# Tuning a helical minibinder against a Zobellella Hpt domain

A lone tyrosine sits among the leucines, valines and acidic residues of this mostly helical site. The target was an Hpt domain-containing protein from Zobellella, and the binder a 76-residue miniprotein.

Target sequence: MTDWHNLQSRLPLLDRSRLAHLRQDLGVEVVKGLLTLFIEDIRQQRQEVAQAFADRDYVRLSHSCHSLKSVCGSYGVLRCQFLSEKLEAAGRREDSERVSAMTPVLLQGLEALLEEMANEVGGG

Starting binder: NKRKEMKKELEKLLKALIRIFKAFGKDKFVEVAEALLKRAEDSSDDSDESERIMDAFFEAIPALVPFFLRKIKREQ

This is the structural model for those sequences.
Amino acid sequence: MTDWHNLQSRLPLLDRSRLAHLRQDLGVEVVKGLLTLFIEDIRQQRQEVAQAFADRDYVRLSHSCHSLKSVCGSYGVLRCQFLSEKLEAAGRREDSERVSAMTPVLLQGLEALLEEMANEVGGG
Amino acid sequence: NKRKEMKKELEKLLKALIRIFKAFGKDKFVEVAEALLKRAEDSSDDSDESERIMDAFFEAIPALVPFFLRKIKREQ
Repeated sequence: MTDWHNLQSRLPLLDRSRLAHLRQDLGVEVVKGLLTLFIEDIRQQRQEVAQAFADRDYVRLSHSCHSLKSVCGSYGVLRCQFLSEKLEAAGRREDSERVSAMTPVLLQGLEALLEEMANEVGGG
Repeated sequence: NKRKEMKKELEKLLKALIRIFKAFGKDKFVEVAEALLKRAEDSSDDSDESERIMDAFFEAIPALVPFFLRKIKREQ
């Protein structure tokens, strides 16, 4: 339990070098548009994770985490990618103790991510 | 030659996404997909840069379709 918590805290919340490369290759305006859509999607999926957790719906929880893992990986969002992967697995195993411990940490990580990404769009 | 074919397929994909996004009235998705299409059309087929740029497209685009599908599902 503490292993996953300690490991996630060492991962970067946002890989700024990945964003810099995307801007160089796709252009600043394209990346701004992509980030804007990503922020809205993350906000919606965070709400979905919270609702699935409140409902004890491990199938919905695992589905949302699978989607988050993929999207976070595309943008180099390593901490939330890691947390989503572990929570997905816990949900698939119906491991209620891990789900209860991990879900608040993922929700907090997603909130912190949204704040940091809003700065990236605004700071452009 | 292979880069030309990949670019053509990328442009076909983006044009299809734009048509779909327009049919559902999703202006933000249309705007982003049109910007991606313009970037792809402006990229050189034959430069050493084109391979890196194609990789960037294939890293960035997989997020758009799931974003769109989740958005549509919530509205219907």

All structures were computer models, and every effect on binding was predicted from them rather than measured. Each round made substitutions in the running best binder, whose second and third helices faced the target.

## Round 1: Arg74 to Asn

Binder Arg74 formed a salt bridge with target Glu48, lay against Gln44 and hydrogen-bonded to its backbone. With Asn there, the ranking hardly moved, and Arg stayed. Asn kept only the packing on Gln44, suggesting that those polar bonds added little, as is common near solvent.

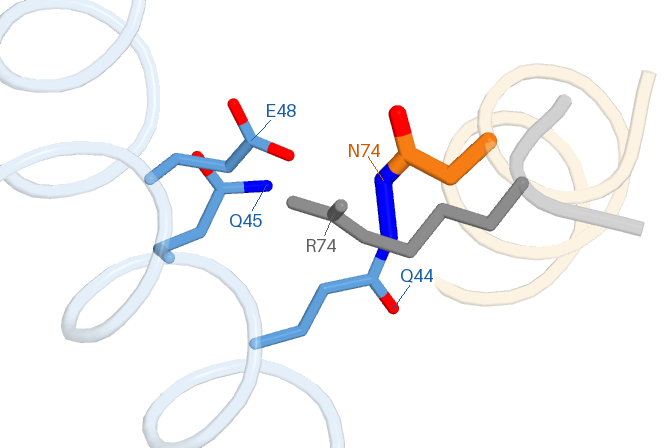
Arg74 to Asn near target Gln44, Gln45 and Glu48, with the old side chain gray, the new one orange and target residues blue. Throughout, dashed lines are the polar contacts of just the one model drawn; a bond that most other predictions lack is treated as absent in the text.

## Round 2: Leu64 to Thr

Binder Leu64 rested against target Leu34. The Thr variant ranked far worse, and no reliable complex emerged. A shorter, more polar, beta-branched side chain probably suited this greasy surface poorly.

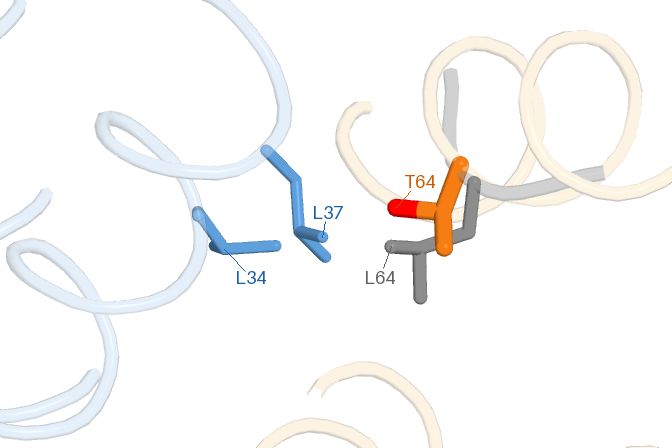
Leu64 to Thr beside target Leu34 and Leu37.

## Round 3: Arg39 to Tyr, Phe57 to Ile, Glu59 to Tyr

Binder Arg39 hydrogen-bonded to the backbone of target Asp25 and, like Phe57, touched Leu26. Glu59 grazed target Arg18 and Ser74. The trio scored far below the running best. Its placement was too uncertain to blame any one substitution.

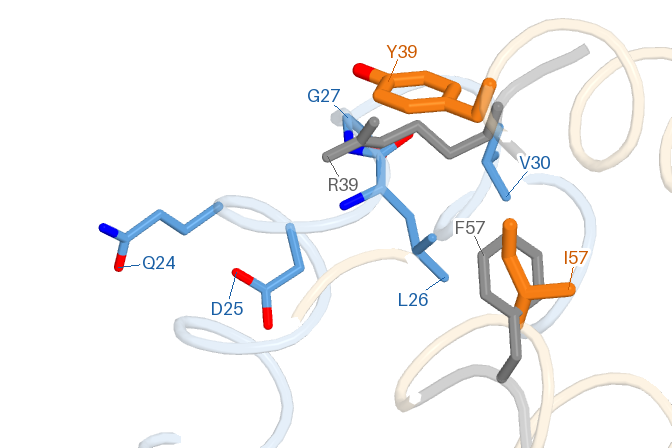
Arg39 to Tyr and Phe57 to Ile around target Gln24, Asp25 and Leu26.

## Round 4: Ala56 to Phe, Ala60 to His, Leu64 to Gln

Binder Ala56 sat against target Asp25 and Leu26, Ala60 brushed Leu26, Leu34 and Tyr75, and Leu64 met Leu34. The result was a large predicted loss, with no dependable binding geometry. Crowding where the alanines had been, or added polarity beside the leucines, could have been responsible.

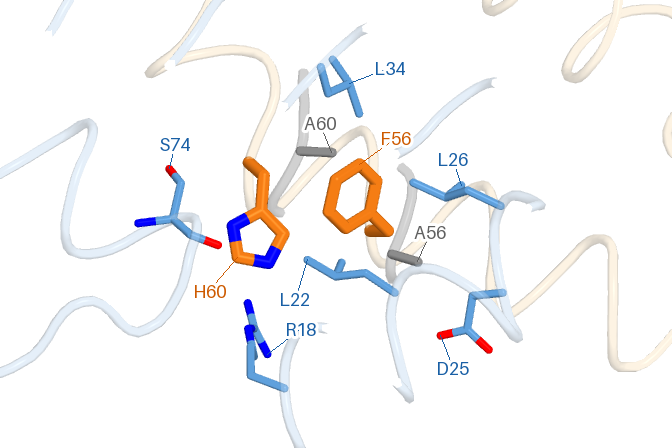
Ala56 to Phe and Ala60 to His near target Asp25, Leu26 and Leu34.

## Round 5: Arg52 to Tyr, Glu59 to Met, Arg70 to Lys

Binder Arg52 paired with target Asp25, and Arg70 with Asp41 while touching Gln45. Glu59 was marginal to the interface. This set came out far behind in the prediction and could not be placed confidently. Disturbing both salt bridges was a plausible cause, though Lys retained a positive charge.

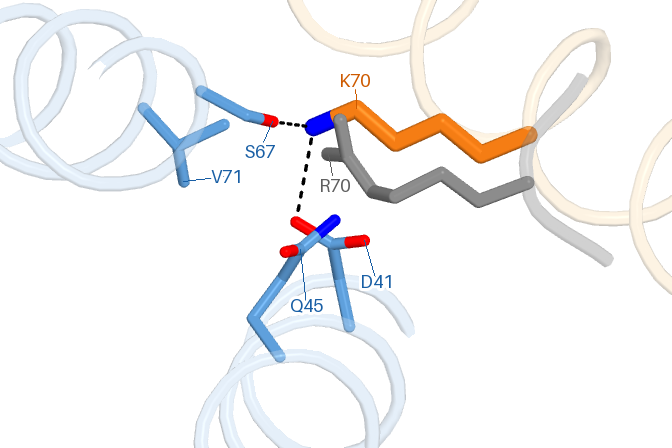
Arg70 to Lys near target Asp41 and Gln45.

## Round 6: Lys26 to Ala, Phe29 to His, Ile72 to Met

Binder Phe29 leaned on target Leu37, while Lys26 and Ile72 had no lasting target contacts. The variant ranked worse. His29 still reached Leu37, but binder Leu64 lost target Leu34. The more polar ring may have covered leucine less well, although it was not tested alone.

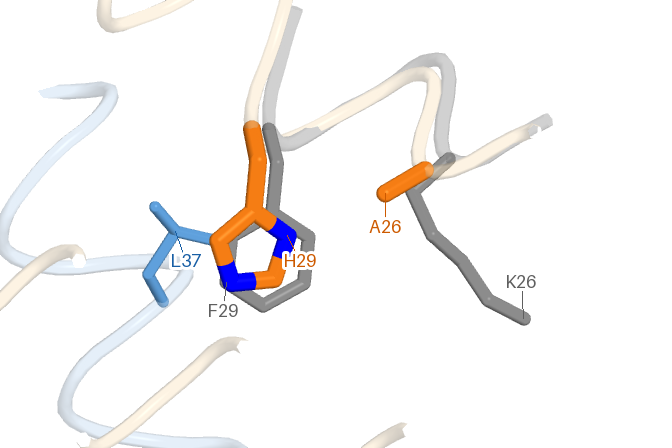
Phe29 to His and Lys26 to Ala, with target Leu37.

## Round 7: Ala35 to His, Phe67 to Met, Arg70 to Ile

Binder Ala35 skimmed target Val30, Phe67 nestled among Leu37, Phe38, Asp41 and Val71, and Arg70 bridged to Asp41. Together, the substitutions were predicted to impair binding severely. No trustworthy pose remained, perhaps because a well-embedded ring and its neighboring charge went at once.

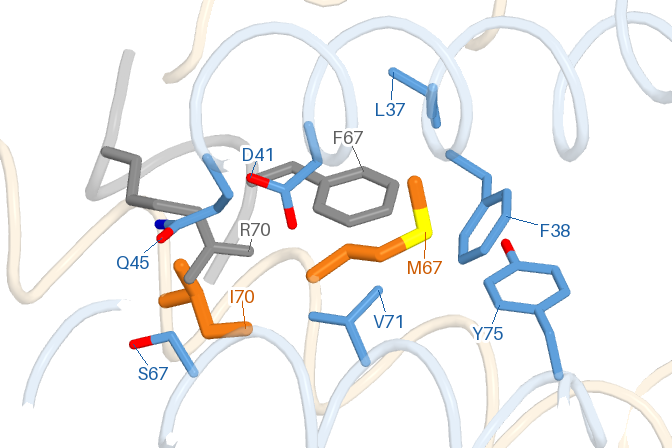
Phe67 to Met and Arg70 to Ile among target Leu37, Phe38, Asp41 and Val71.

## Round 8: Arg39 to Lys, Glu59 to His, Leu64 to Met

Binder Arg39 held the backbone of target Asp25, Glu59 grazed Arg18 and Ser74, and Leu64 touched Leu34. The variant scored about level and was not adopted. Lys39 lost the hydrogen bond but stayed on target Leu26, while Met64 reached both Leu34 and Leu37. Unlike Thr or Gln, Met offered a long nonpolar side chain, which may explain why it was tolerated.

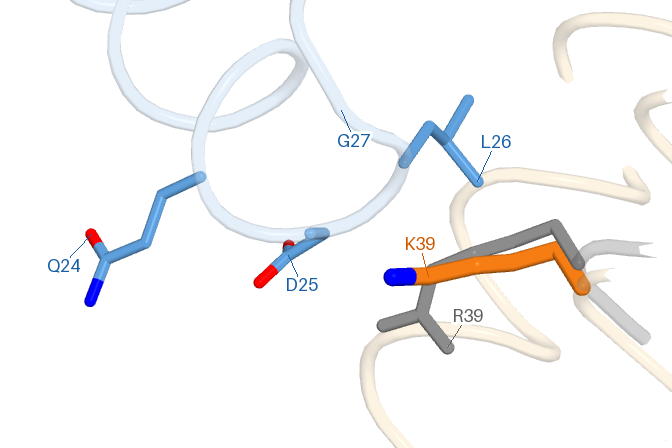
Arg39 to Lys beside target Gln24, Asp25, Leu26 and Gly27.

## Round 9: Pro62 to Lys

Binder Pro62, in the third helix, had no steady partner on the target. Lys ranked better and entered the running best. It made no steady contact either, but binder Arg39 gained hydrogen bonds to the backbone of target Gln24 and Leu26. The effect was presumably indirect: removing proline may have regularized the helix, or the added charge may have suited this acidic site.

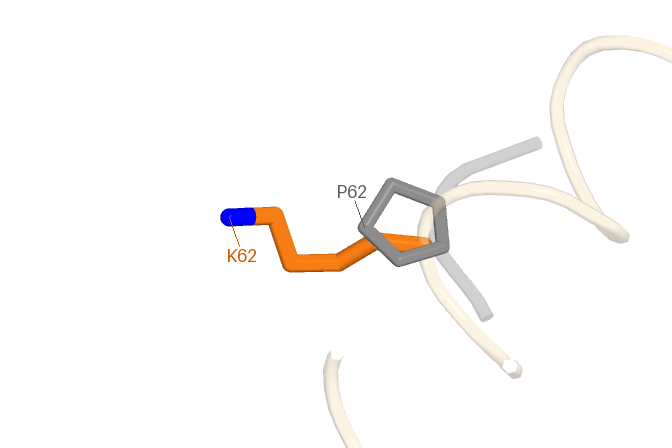
Pro62 to Lys, with no target residue close enough to draw.

## Round 10: Arg74 to Trp

Binder Arg74 still paired with target Glu48. Trp left the prediction essentially unchanged and was not kept. Its ring lay on target Gln44 and Gln45, apparently an even trade for the salt bridge.

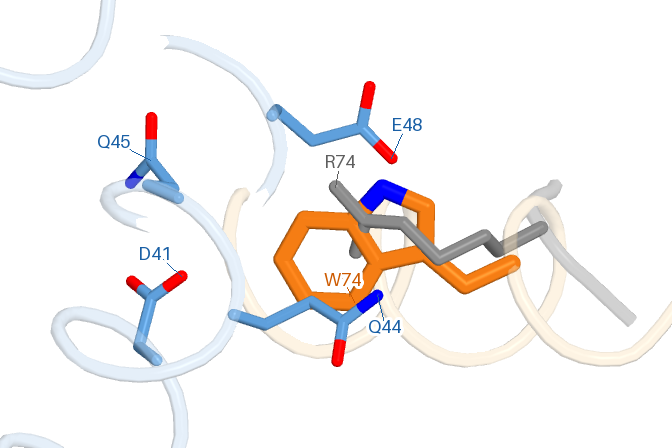
Arg74 to Trp near target Asp41, Gln44, Gln45 and Glu48.

## Round 11: Arg70 to Asn

Binder Arg70 formed a salt bridge with target Asp41. The Asn variant scored below the running best. It still hydrogen-bonded to Asp41, but binder Arg74 lost its bridge to target Glu48. A short, neutral amide seemed an incomplete replacement for arginine's charge and reach.

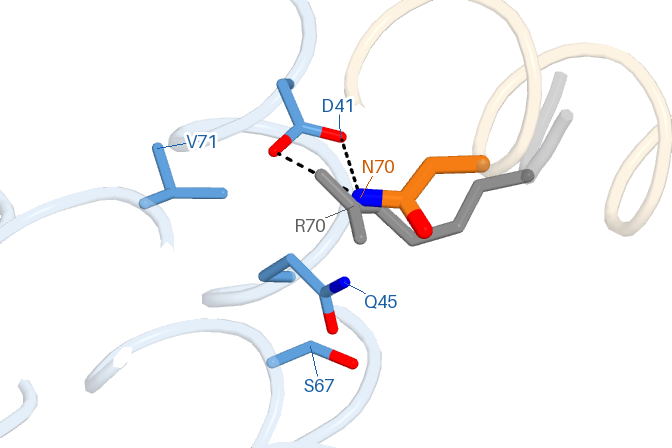
Arg70 to Asn beside target Asp41 and Gln45.

## Round 12: Lys71 to Phe

Binder Lys71 only brushed target Glu40 and Gln44. Phe brought a large predicted loss. The ring settled against Glu40, while binder Ala60 lost target Leu34 and Arg39 lost its bond to the Leu26 backbone. Replacing a positive charge with a hydrophobic ring beside a carboxylate was probably unfavorable.

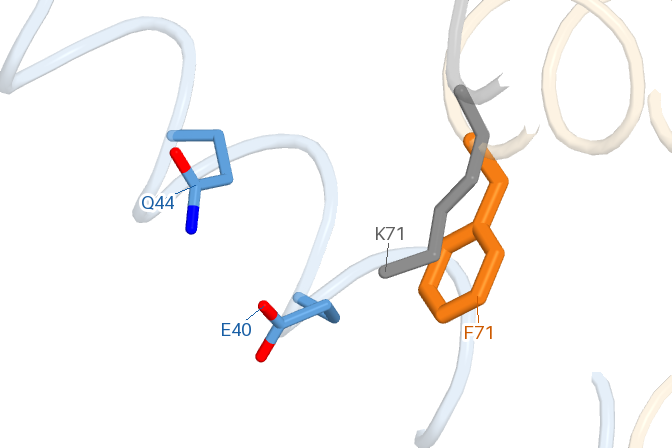
Lys71 to Phe near target Glu40 and Gln44.

## Round 13: Arg39 to Leu, Arg52 to Gly, Ala63 to Trp

Binder Arg39 bonded to the backbone of target Gln24 and Leu26, Arg52 paired with Asp25, and Ala63 touched Tyr75. The combination came out behind in the prediction. Trp63 reached target Leu34 as well as Tyr75, but both arginines' polar bonds vanished. Those losses, or a helix-weakening glycine, may have outweighed the added packing.

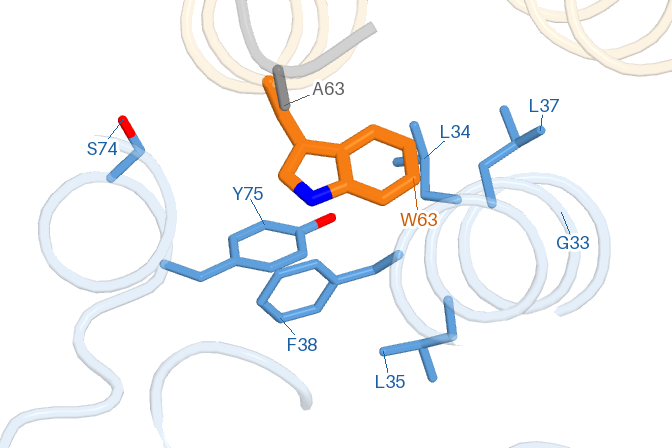
Ala63 to Trp near target Leu34, Phe38 and Tyr75.

## Round 14: Val32 to Thr, Ala63 to Phe

Binder Val32 lay on target Gly33, Leu34 and Leu37, and Ala63 on Tyr75. The pair was predicted to improve binding and became the running best. Thr32 kept valine's partners, while Phe63 spread across target Leu34, Leu37, Phe38, Val71 and Tyr75. Filling that hydrophobic patch was a likely reason, though neither substitution was isolated.

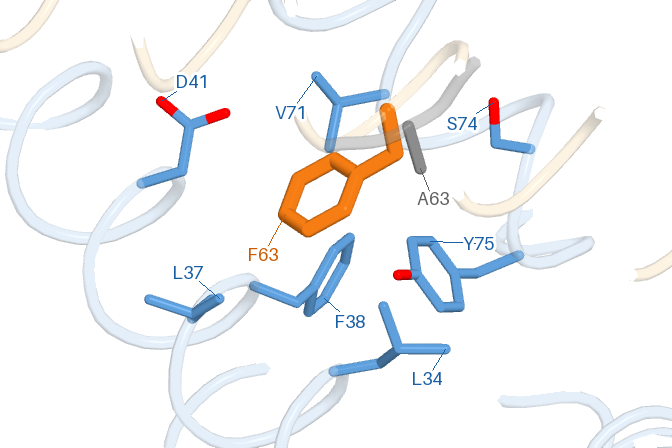
Ala63 to Phe among target Leu34, Leu37, Phe38, Val71 and Tyr75.

## Round 15: Phe29 to His, Phe57 to Ile

Binder Phe29 covered target Leu37, and Phe57 covered Leu26. This pair ranked far worse. His29 stayed on Leu37, but Ile57 scarcely reached Leu26, and binder Thr32 lost target Gly33 and Leu37. Packing along the second helix appeared to loosen, casting further suspicion on His29.

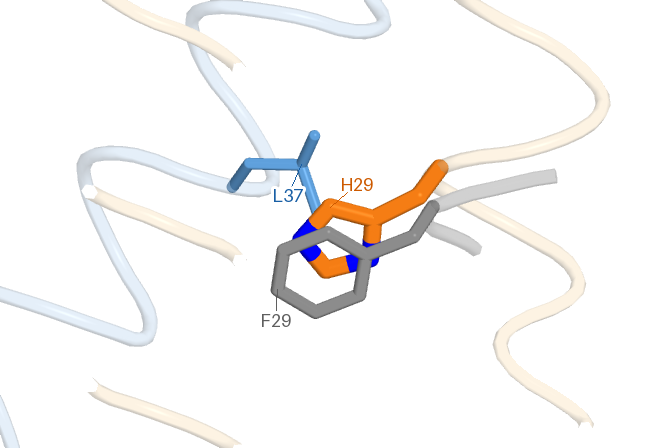
Phe29 to His beside target Leu37.

## Round 16: Asp27 to Pro, Phe29 to His

Binder Asp27 had no stable target contact, and Phe29 again rested on target Leu37. The variant scored far below the running best, without a credible pose. Proline may have disturbed the start of the second helix, compounding any cost of His29.

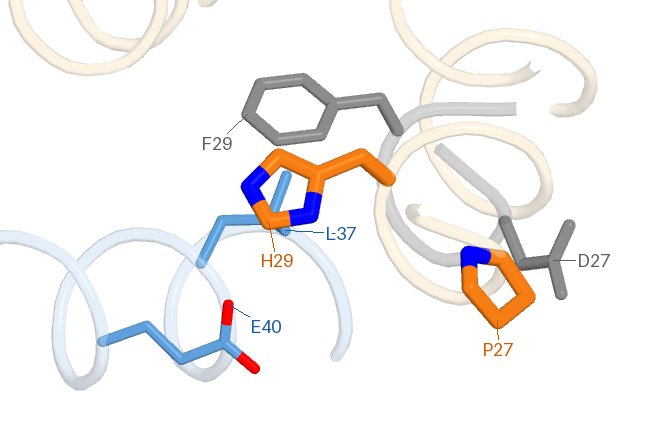
Phe29 to His and Asp27 to Pro near target Leu37 and Glu40.

## Round 17: Phe63 to Asp, Arg74 to Trp

Binder Phe63 occupied the patch from target Leu34 to Tyr75, and Arg74 paired with Glu48. The prediction put this variant far behind, with no reliable placement. Since Trp74 had been neutral earlier, Asp63 was the likelier cause, apparently a poor fit in this particular sequence.

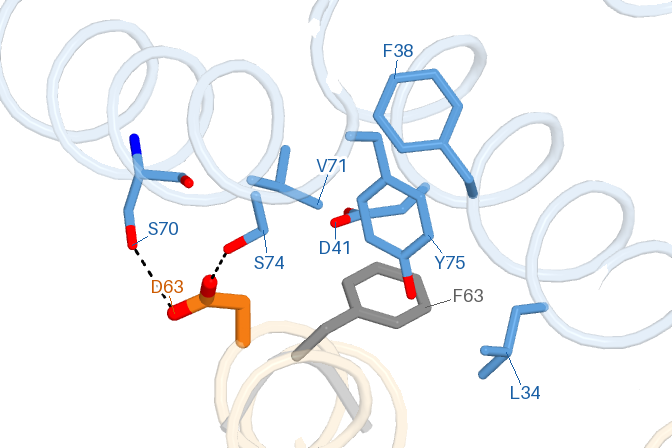
Phe63 to Asp near target Leu34, Phe38, Ser74 and Tyr75.

## Round 18: Phe57 to Ile, Phe63 to Asp, Arg74 to Trp

Binder Phe57 touched target Leu26, Phe63 filled the hydrophobic patch, and Arg74 bridged to Glu48. The trio delivered a predicted gain and became the running best. Asp63 hydrogen-bonded to target Ser74 and lay against Tyr75, while Trp74 stretched over Asp41, Gln44, Gln45 and Glu48. Binder Phe67 picked up target Phe38 and Val71, and Leu64 let go of Leu34.

Only Ile57 separated this variant from the previous round's, yet it hardly touched target Leu26 and had appeared in two large losses. The smaller side chain might have let the helix reseat, but the contacts did not explain the reversal.

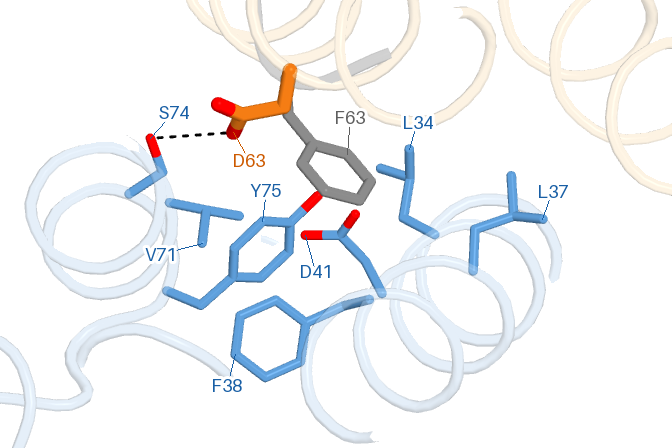
Phe63 to Asp with target Leu34, Leu37, Val71, Ser74 and Tyr75.

## Round 19: Ile72 to Met

Binder Ile72 had no persistent target contact. Met ranked about the same, so Ile remained. It made no steady contact either, consistent with a position outside the interface.

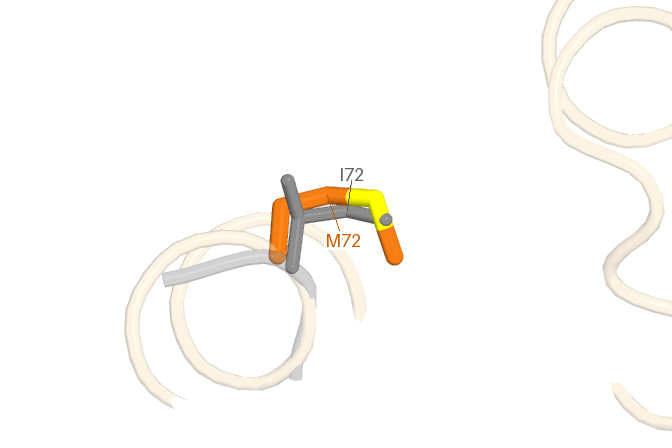
Ile72 to Met, with no target residue near enough to draw.

## What the target wants from a binder

The best design came from round 18. It ranked far better than the start, had a confidently modelled interface, and carried Val32 to Thr, Phe57 to Ile, Pro62 to Lys, Ala63 to Asp and Arg74 to Trp.

Final binder: NKRKEMKKELEKLLKALIRIFKAFGKDKFVETAEALLKRAEDSSDDSDESERIMDAIFEAIKDLVPFFLRKIKWEQ

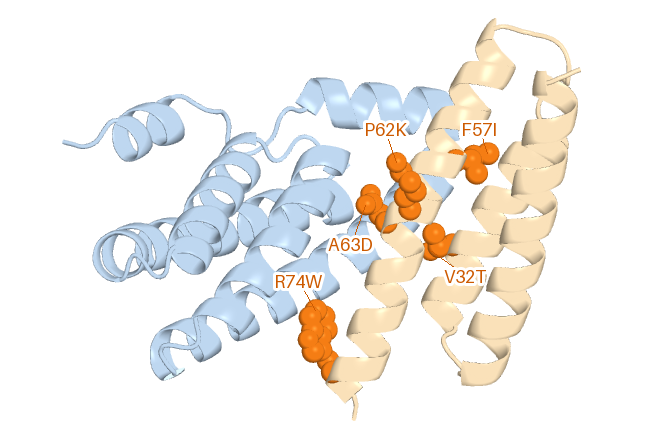
The final complex, with the target pale blue, the binder pale orange and side chains differing from the start as orange spheres.

The predictions favored a largely nonpolar center. Binder Phe29, Thr32 and Phe67 covered target Leu37, with Phe67 also reaching Phe38 and Val71. Ala35 and Leu36 met target Val30, while the small Ala56 and Ala60 fitted against Leu26 and Leu34, respectively. Binder position 64 did best with Leu or Met, even though its direct contact faded at the end.

Around that center, the predictions favored positive side chains facing acids: binder Arg70 at target Asp41, Lys71 near Glu40 and, less certainly, Arg52 at Asp25. Binder position 39 tolerated Arg or Lys by target Leu26, and position 74 accepted Arg, Asn or Trp. Away from the target, Lys was preferred to Pro at 62.

Binder position 63 depended on context. Phe appeared to suit the patch beside target Tyr75, whereas Asp, bonding to target Ser74, came out ahead only with Ile57 and Trp74 present, so those three are best transferred together. The clearest things to avoid were Thr64, Asn70 and Phe71, each a predicted loss alone, followed by His29, which lost in every combination tried.